Designing a nanobody against hisH

An arginine projects from a loop of the target, imidazole glycerol phosphate synthase subunit hisH, next to a phenylalanine. The starting nanobody pairs that arginine with an aspartate and lays its third binding loop, CDR3, along the adjoining strand.

Target sequence: MKNIGIINCGMGNLHSVSNAISNIGFNPVIINASKDLVSFACSALVLPGVGSFDLAIDRLEKKNLIEPVKLWIQEDRPFVGICLGLQLLFEGSDEGSKPGLKIFNGYVSQFKHSLVKKVPHMGWNKLYFNRFNTIDNLVPHYFHYDLQPWAYFVHSYYIEPKDCYTFNTTSLTFYGKQKIVSSISYNNILATQFHPEKSGLFGLFILKRFLSSY

Starting nanobody: EVQLVESGGGLVQAGGSLRLFCAASGFTFSSHFMAWLRQAPGKRREWVAMINTGGETDYADSVKDRFTISRDNAKNTVSLQMNSLKPEDTAIYFCAAEVWFTGDYFYTDYWGQGTQVTVSS

Co-folded model of the target and the binder:
Amino acid sequence: MKNIGIINCGMGNLHSVSNAISNIGFNPVIINASKDLVSFACSALVLPGVGSFDLAIDRLEKKNLIEPVKLWIQEDRPFVGICLGLQLLFEGSDEGSKPGLKIFNGYVSQFKHSLVKKVPHMGWNKLYFNRFNTIDNLVPHYFHYDLQPWAYFVHSYYIEPKDCYTFNTTSLTFYGKQKIVSSISYNNILATQFHPEKSGLFGLFILKRFLSSY
Amino acid sequence: EVQLVESGGGLVQAGGSLRLFCAASGFTFSSHFMAWLRQAPGKRREWVAMINTGGETDYADSVKDRFTISRDNAKNTVSLQMNSLKPEDTAIYFCAAEVWFTGDYFYTDYWGQGTQVTVSS
């Protein structure tokens, strides 16, 4: 059974992510310090999170996890970003003043009330896939069952990549008049704005197929 | 302003060939997936062929092995070579930028005015 490291940013409920990882046949371990990455011999790393961009960065700094996470990704080791964990991969956020991990070029922007009626974007919403980039290969069973894959969202900010989809945009979602990049992939990175751990069979299939390929 | 202008449509006998062209402007063409869609009379619009930024292609089953999509990033053009045409290929053909799927439905940011292709038996 492979160990999947779940980074503890001190924010949100890690129980849902841990349960999802267990349910798909992996052993979830909580990462509180860089030594945990080595001692647990993790085969993949999950950066979950909800809430404040700056606070998450501060807590990763306090735990000395910024550089180990960057190194993990630089070494092209399997990585999953969830919700805030997707946003932290970018240069920064309208939410705060601290720099992100700067893995990708682009910025995280606040929803504008001229484009959406309610903030946060909270609840189930549809995903749109392209045929070339690989998230649709992660969900063939759920896709055939439901015909339209849905995922659970809860966020007030969304990513704006600097180039129009310079990495592999794997899904889009629409909230009001705002088009959202709802998932991305690049090398061994899968990152989602939605919560696969709260998105039923669809979310579990995405995680299982990604994590099983290593 | 994004513009997609199709050309090359016309009347052709079954078994014949046509080549459609699409001239694109108003966006960074090389950064976008491109596609051809079609709409036959009384039918929903359907996707026909797609080409990504790296030149990989995908086709609807009904046209696979008969149609070939290609792009020229230097000229900002997309083309569709249509061979072995059948009367059921009769439709208005649209050039599109960024086609995304949810089940049997799709979304596209931009699509052109279309060009008519008519295949007589």

All structures and binding outcomes here come from computer predictions of the complex, and none is measured. Residues are numbered sequentially along each chain, without an antibody numbering scheme. Every replacement is in the binder, and each mutant is made from, and compared with, the best design so far.

1. Q: Could you say whether the binder attaches better after Asp104Lys? A: No, it is predicted to attach about as before. This CDR3 aspartate has no steady partner, while lysine forms a salt bridge and a backbone hydrogen bond with target Asp146. Binder Ser31 also gains hydrogen bonds to target Tyr165. These contacts bring no clear benefit, and the starting design stays.

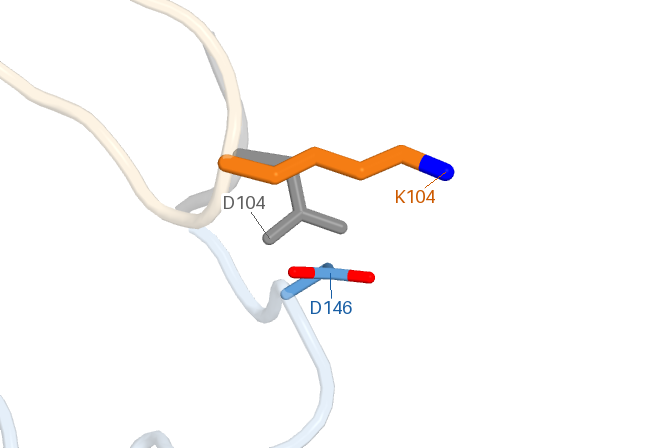
Asp104Lys and target Asp146, with the old side chain gray, the new one orange and the target blue. Only one of the repeated predictions is pictured each time, with dashes for its possible hydrogen bonds; some don't hold up in repeat predictions, and the text doesn't count them.

2. Q: Does the mutant with Glu56Tyr and Tyr105Glu lose affinity? A: No, it gains slightly in predicted affinity. In CDR2, Tyr56 only grazes target Phe132, where glutamate rested against it. In CDR3, position 105 trades contact with target Gln148 for a salt bridge to target Lys126. The charge pair may help, though the replacements are not tested separately. Both are carried forward.

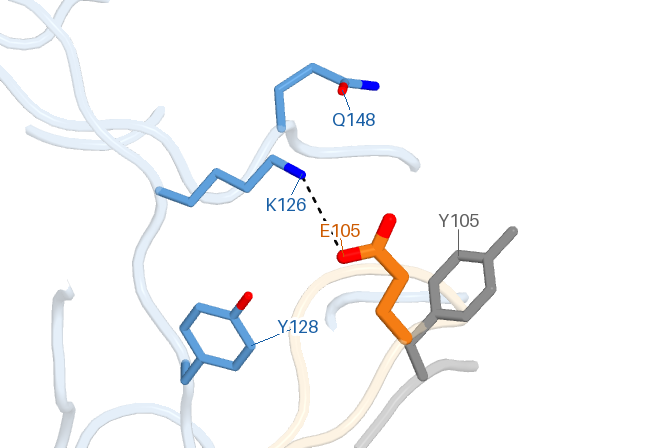
Tyr105Glu with target Lys126, Tyr128 and Gln148.

3. Q: How does Asp58Trp look for binding? A: Poor; predicted binding deteriorates. The CDR2 aspartate forms a salt bridge with target Arg131 and lies against target Phe132. Bulky, neutral tryptophan cannot supply that charge, which may explain the loss, but the mutant cannot be placed reliably on the target. Asp58 stays.

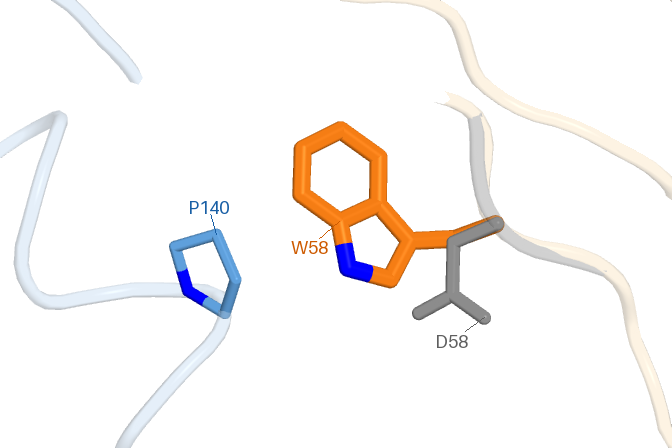
Asp58Trp and target Pro140, with the old binder overlaid on the new pose.

4. Q: Might Asp104Lys, on the current design, be expected to bind more poorly? A: No; predicted binding is similar. Replacing an aspartate with no steady contact, the lysine this time merely brushes target Tyr145. New contacts elsewhere with target Thr166 and Phe167 bring no evident advantage, and the mutant is set aside.

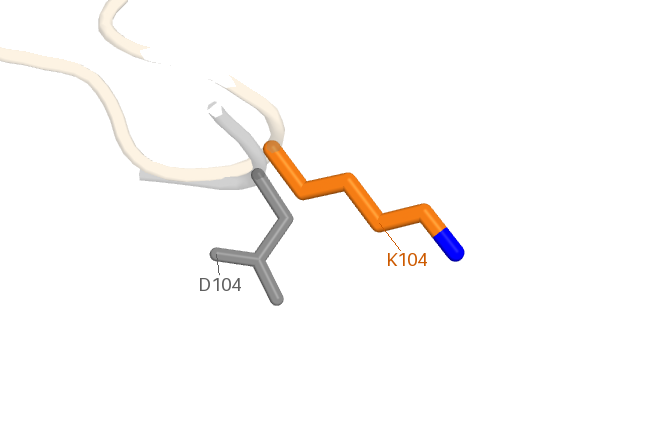
Asp104Lys, with no target residue near enough to draw.

5. Q: Do Glu98Gln and Asp104Ser favour or disfavour binding? A: They do neither in the prediction. Each removes a CDR3 negative charge that has no steady target partner. Gln98 finds none either, and Ser104 just reaches target Tyr145. Elsewhere, binder Val99 gains a backbone hydrogen bond to target Asn130, while binder Phe33 leaves target Phe132. Neither replacement is kept.

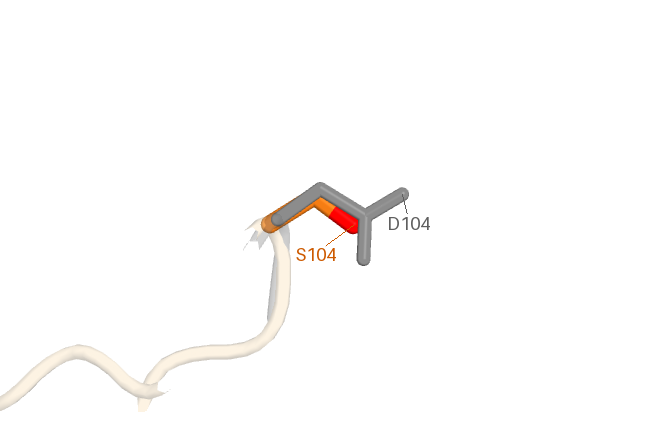
Asp104Ser, with no target residue within drawing range.

6. Q: Does the binder attach better after Tyr56Trp and Gly103Leu? A: No, modelled attachment is about as before. Tryptophan skims target Phe132 just as tyrosine does. Leucine settles against target Tyr142, Phe143 and Pro149, where glycine hardly reaches Phe143. This added hydrophobic contact may be offset by binder Phe33 losing target Phe132. The best design so far stands.

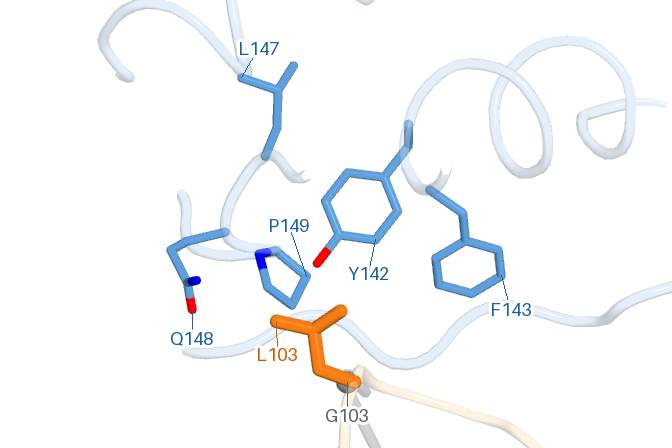
Gly103Leu with target Tyr142, Phe143, Leu147, Gln148 and Pro149.

7. Q: Does the mutant with Ser31Asp and Asp104Ser lose affinity? A: No, predicted affinity is preserved. In CDR1, aspartate lies against target Tyr165 as serine does, and position 104 still lacks a steady partner. Binder His32 gains a hydrogen bond to that tyrosine, while binder Phe33 parts from target Phe132. Nothing is carried forward.

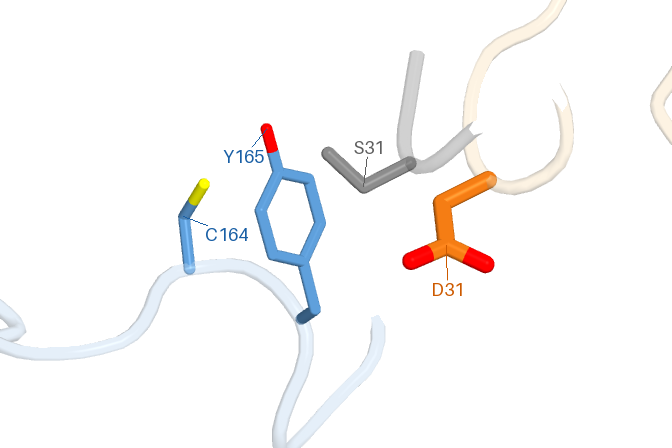
Ser31Asp with target Cys164 and Tyr165.

8. Q: How do Tyr56Glu and Asp104Ser look for binding? A: Promising: predicted binding improves. The restored Glu56 sits more fully against target Phe132 than tyrosine does, and Ser104 lightly touches target Tyr145, where aspartate has no steady contact. Asp104Ser also appears in unchanged mutants 5 and 7, so the gain may depend on the combination. Both replacements are kept.

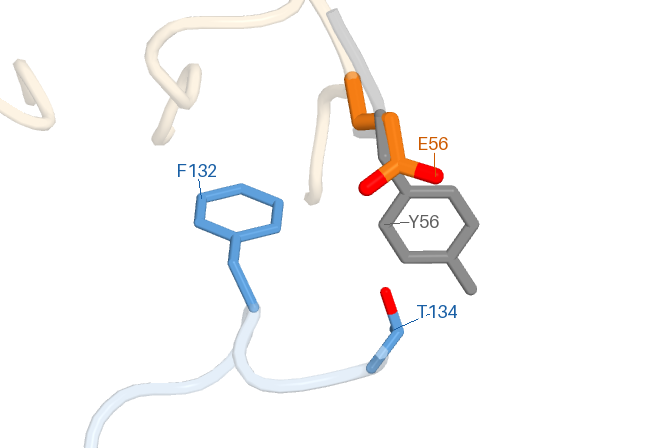
Tyr56Glu with target Phe132 and Thr134.

9. Q: Might the mutant with His32Asp and Asp58Ile bind more poorly? A: Yes, slightly poorer binding is expected. Position 32, previously without steady contact, grazes target Asn130 and Arg131. Isoleucine meets target Phe132 and Phe143 but gives up the salt bridge to Arg131, which also loses binder Trp47 and Met50. As in mutant 3, hydrophobic bulk seems an inadequate substitute for the charge, though His32Asp may contribute. Both are dropped.

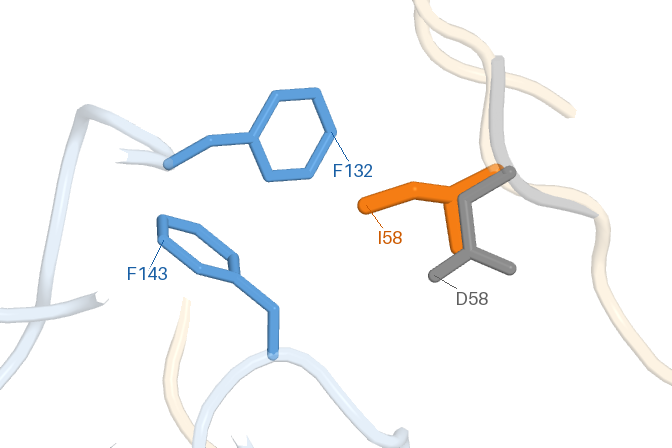
Asp58Ile with target Phe132 and Phe143, the old binder overlaid on the new pose.

10. Q: Do Ser31Asp and Ala97Val favour or disfavour binding? A: Neither, as computed. Position 31 stays against target Tyr165, and position 97, at the base of CDR3, has no steady target contact with either side chain. Binder Asp58 adds contact with target Arg131 as binder Glu56 loses target Phe132. The pair is not kept.

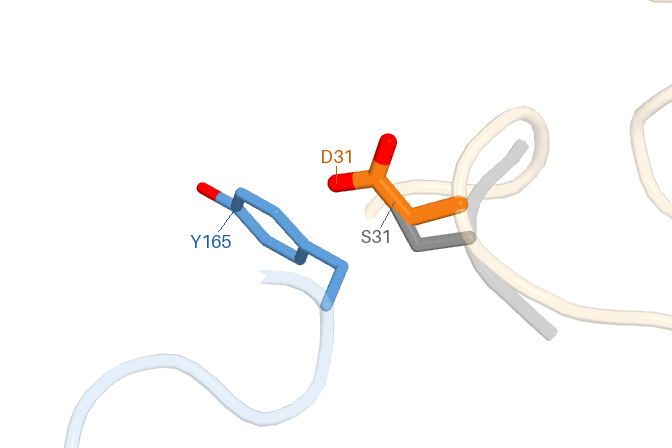
Ser31Asp with target Tyr165.

11. Q: Could you say whether the binder attaches better after Glu56Tyr and Ala97Thr? A: Yes, it is predicted to attach better. Tyr56 has less contact with target Phe132 than glutamate, and Thr97, like alanine, has no steady target partner. Binder Val99 gains a backbone hydrogen bond to target Asn130, while binder Gly103 loses one to target Leu147. The contacts leave the gain unexplained, though threonine might influence how CDR3 sits. Both replacements are carried forward.

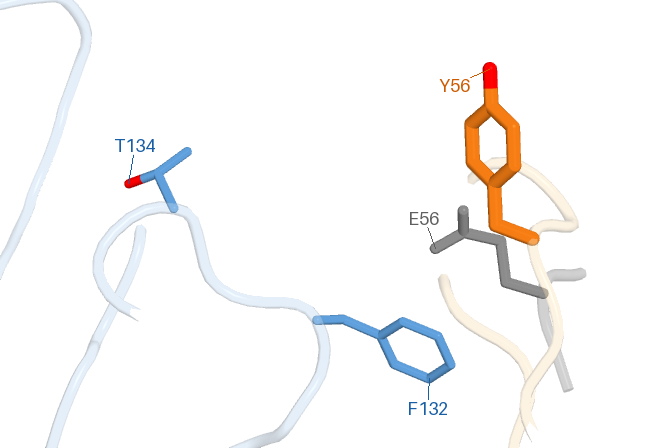
Glu56Tyr with target Phe132 and Thr134.

12. Q: Does the mutant with Ser31Asp, Tyr56Glu and Ser104Lys lose affinity? A: No, computed affinity is preserved. Asp31 adds hydrogen bonds to the existing contact with target Tyr165, and position 56 still only skims target Phe132. Lysine rests against target Asp146, whereas serine brushes target Tyr145. The extra contacts yield no net gain, so the best design so far remains.

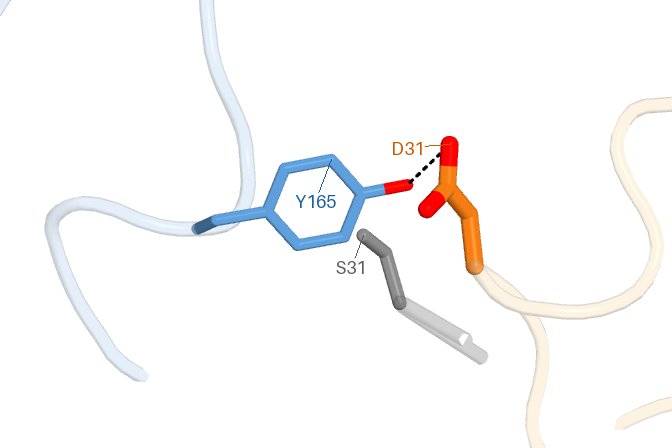
Ser31Asp beside target Tyr165.

13. Q: How do Val99Asn and Trp100Thr look for binding? A: Very poor; predicted binding deteriorates sharply. Binder Val99 makes a backbone hydrogen bond to target Asn130, and binder Trp100 spreads across target Tyr128, Phe129, Asn130 and the strand from Thr169 to Leu172. Threonine is too small to cover that surface, a likely cause, although Val99Asn may share responsibility. The mutant's placement is too uncertain to assign contacts, and it is discarded.

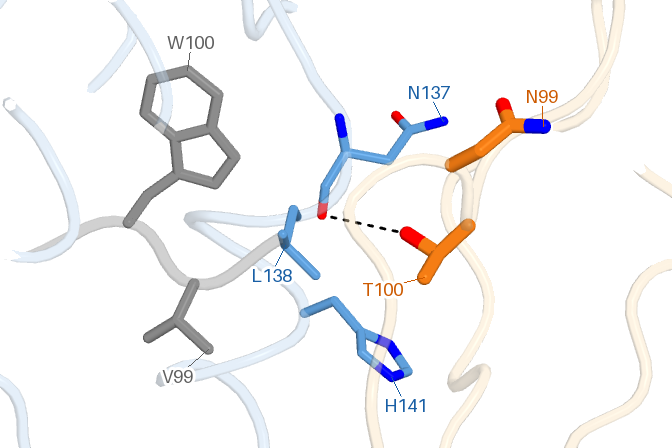
Trp100Thr and Val99Asn with target Asn137, Leu138 and His141, the old binder overlaid on the new pose.

14. Q: Might the mutant with Ser31Asp, Tyr56Glu and Glu105Asp bind more poorly? A: No; binding is expected to be similar. The shorter Asp105 loses the salt bridge to target Lys126 and only grazes target Tyr128. Position 31 slips from target Tyr165 to the edge of Cys164. Possibly in compensation, Glu56 settles against target Phe132 and binder Gly103 regains its bond to target Leu147. None is kept.

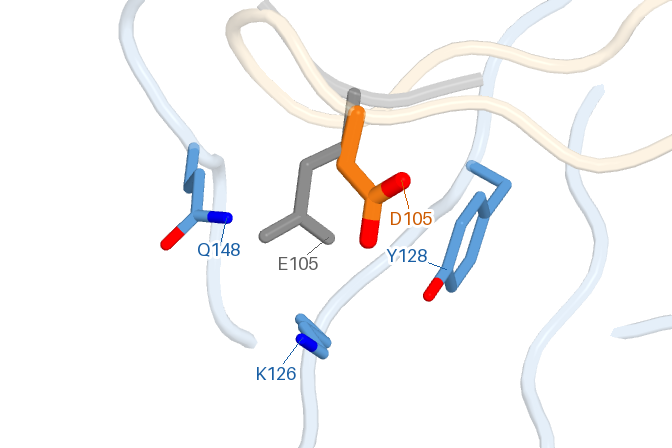
Glu105Asp with target Lys126, Tyr128 and Gln148.

15. Q: Does Tyr56Glu alone favour or disfavour binding? A: It is predicted to do neither. Both side chains make only glancing contact with target Phe132, though binder Phe101 now meets target Phe143. This indifference points to Ala97Thr as the likelier source of the gain in mutant 11. Tyr56 stays.

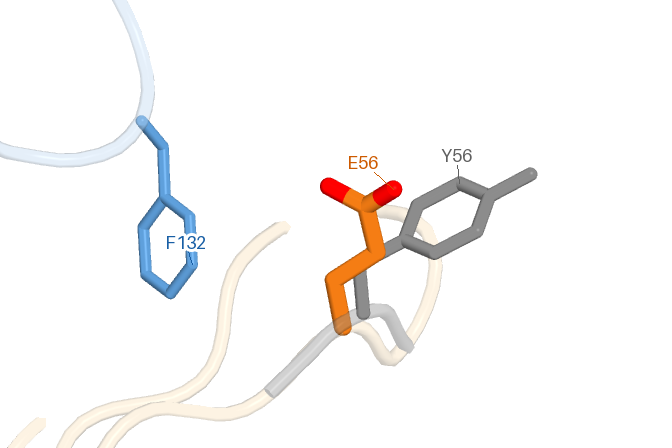
Tyr56Glu with target Phe132.

16. Q: Does the binder attach better after Tyr56Glu and Ser104Lys? A: Yes, modelled attachment is better. Position 56 remains at the fringe of target Phe132, position 104 exchanges a light touch on target Tyr145 for firmer contact with target Asp146, and binder Phe101 meets target Phe143. Comparison with mutant 15 points to the lysine, plausibly suited to its acidic neighbour. Its benefit seems to depend on context, since mutants 1, 4 and 12 show none. Both replacements are kept.

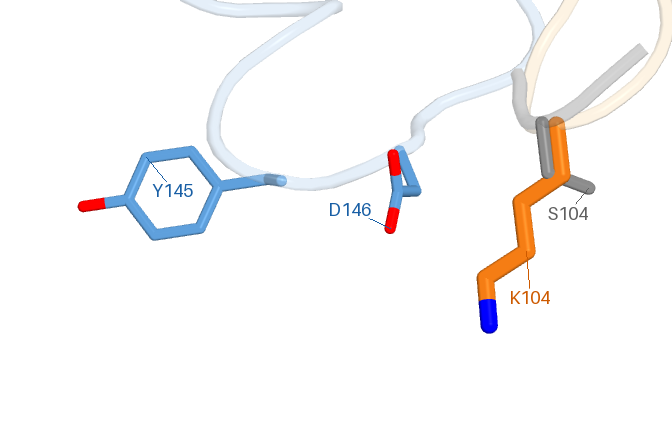
Ser104Lys with target Tyr145 and Asp146.

17. Q: Does the mutant with Ser31Asp, Lys104Asp and Glu105Asp lose affinity? A: Yes, predicted affinity falls. Asp31 lies more fully against target Tyr165 than serine but approaches the like charge of target Asp163. Asp104 loses target Asp146, and Asp105 loses the salt bridge to target Lys126. Poorer charge matching is a plausible cause, with no single replacement isolated. All are dropped.

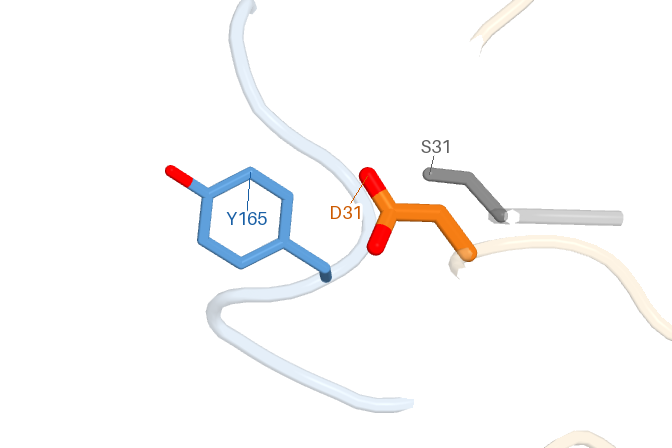
Ser31Asp shown with target Tyr165.

18. Q: How do Ser31Asp and Lys104Arg look for binding? A: Unremarkable, with predicted binding unchanged. Position 31 just brushes target Tyr165 either way. Arginine keeps lysine's contact with target Asp146 and adds a salt bridge, while binder Val99 loses its bond to target Asn130. Either positive side chain seems acceptable here, and the best design so far stays.

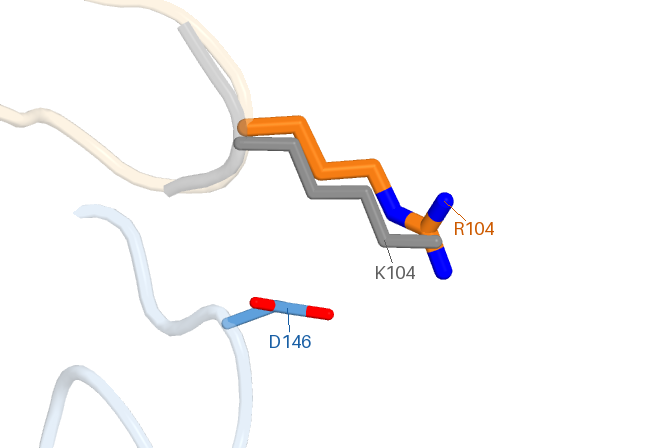
Lys104Arg with target Asp146.

19. Q: Might the mutant with Phe33Ala, Ile51Phe and Glu56Ile bind more poorly? A: Yes, poorer binding is expected. Alanine gives up the CDR1 ring's contacts with target Asn130, Phe132 and Asn133. Position 51 still only grazes Phe132, while Ile56 lies closer against it than glutamate. Binder Lys104 also loses target Asp146. The missing ring is a plausible cause, though it is not tested alone. The mutant is set aside.

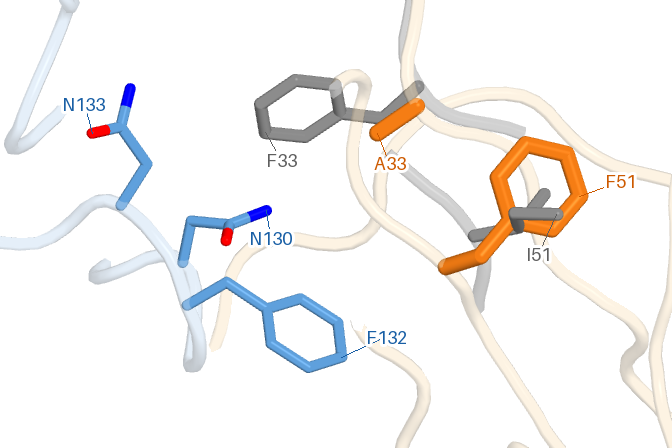
Phe33Ala and Ile51Phe with target Asn130, Phe132 and Asn133.

The best design overall is mutant 16, which differs from the start by Ala97Thr, Asp104Lys and Tyr105Glu. It is predicted to bind far better than the starting nanobody, with moderate confidence in the modelled interface.

Final nanobody: EVQLVESGGGLVQAGGSLRLFCAASGFTFSSHFMAWLRQAPGKRREWVAMINTGGETDYADSVKDRFTISRDNAKNTVSLQMNSLKPEDTAIYFCATEVWFTGKEFYTDYWGQGTQVTVSS

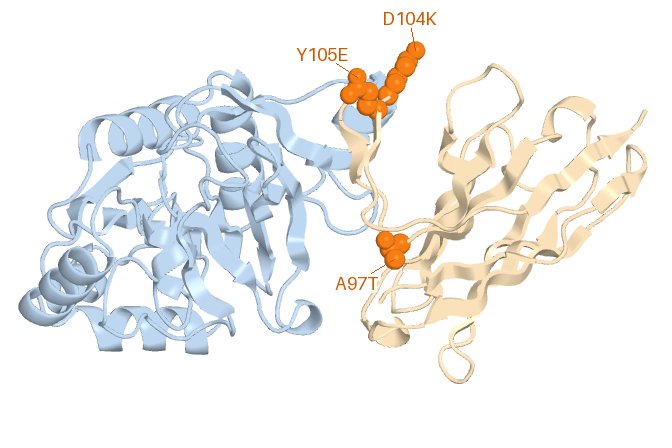
The whole final complex, with the target pale blue, the binder pale orange and side chains that differ from the start as orange spheres.

For this target, the predictions favour an aromatic centre flanked by matched charges. Binder Trp100 covers the strands bearing target Tyr128 and Leu172, binder Tyr107 meets target Tyr128 and Phe174, and binder Phe33, Trp47 and Met50 gather around the loop holding target Arg131 and Phe132. Binder Val99, Phe101, Thr102 and Gly103 tie CDR3 to the target through hydrogen bonds involving the backbone.

Around that centre, the favoured design has acidic side chains at binder positions 58, 105 and 109, facing target Arg131, Lys126 and Lys179 respectively. At 105, glutamate reaches its partner where aspartate does not. Lysine or arginine at binder position 104 suits target Asp146 in the final setting, and threonine at 97 seems to help indirectly. Binder position 56 accepts glutamate or tyrosine, and no mutant carrying Asp31 improves. The predictions argue against hydrophobic replacements for binder Asp58, and against combinations that shrink Trp100 or Phe33 or put aspartate at 31, 104 and 105 together.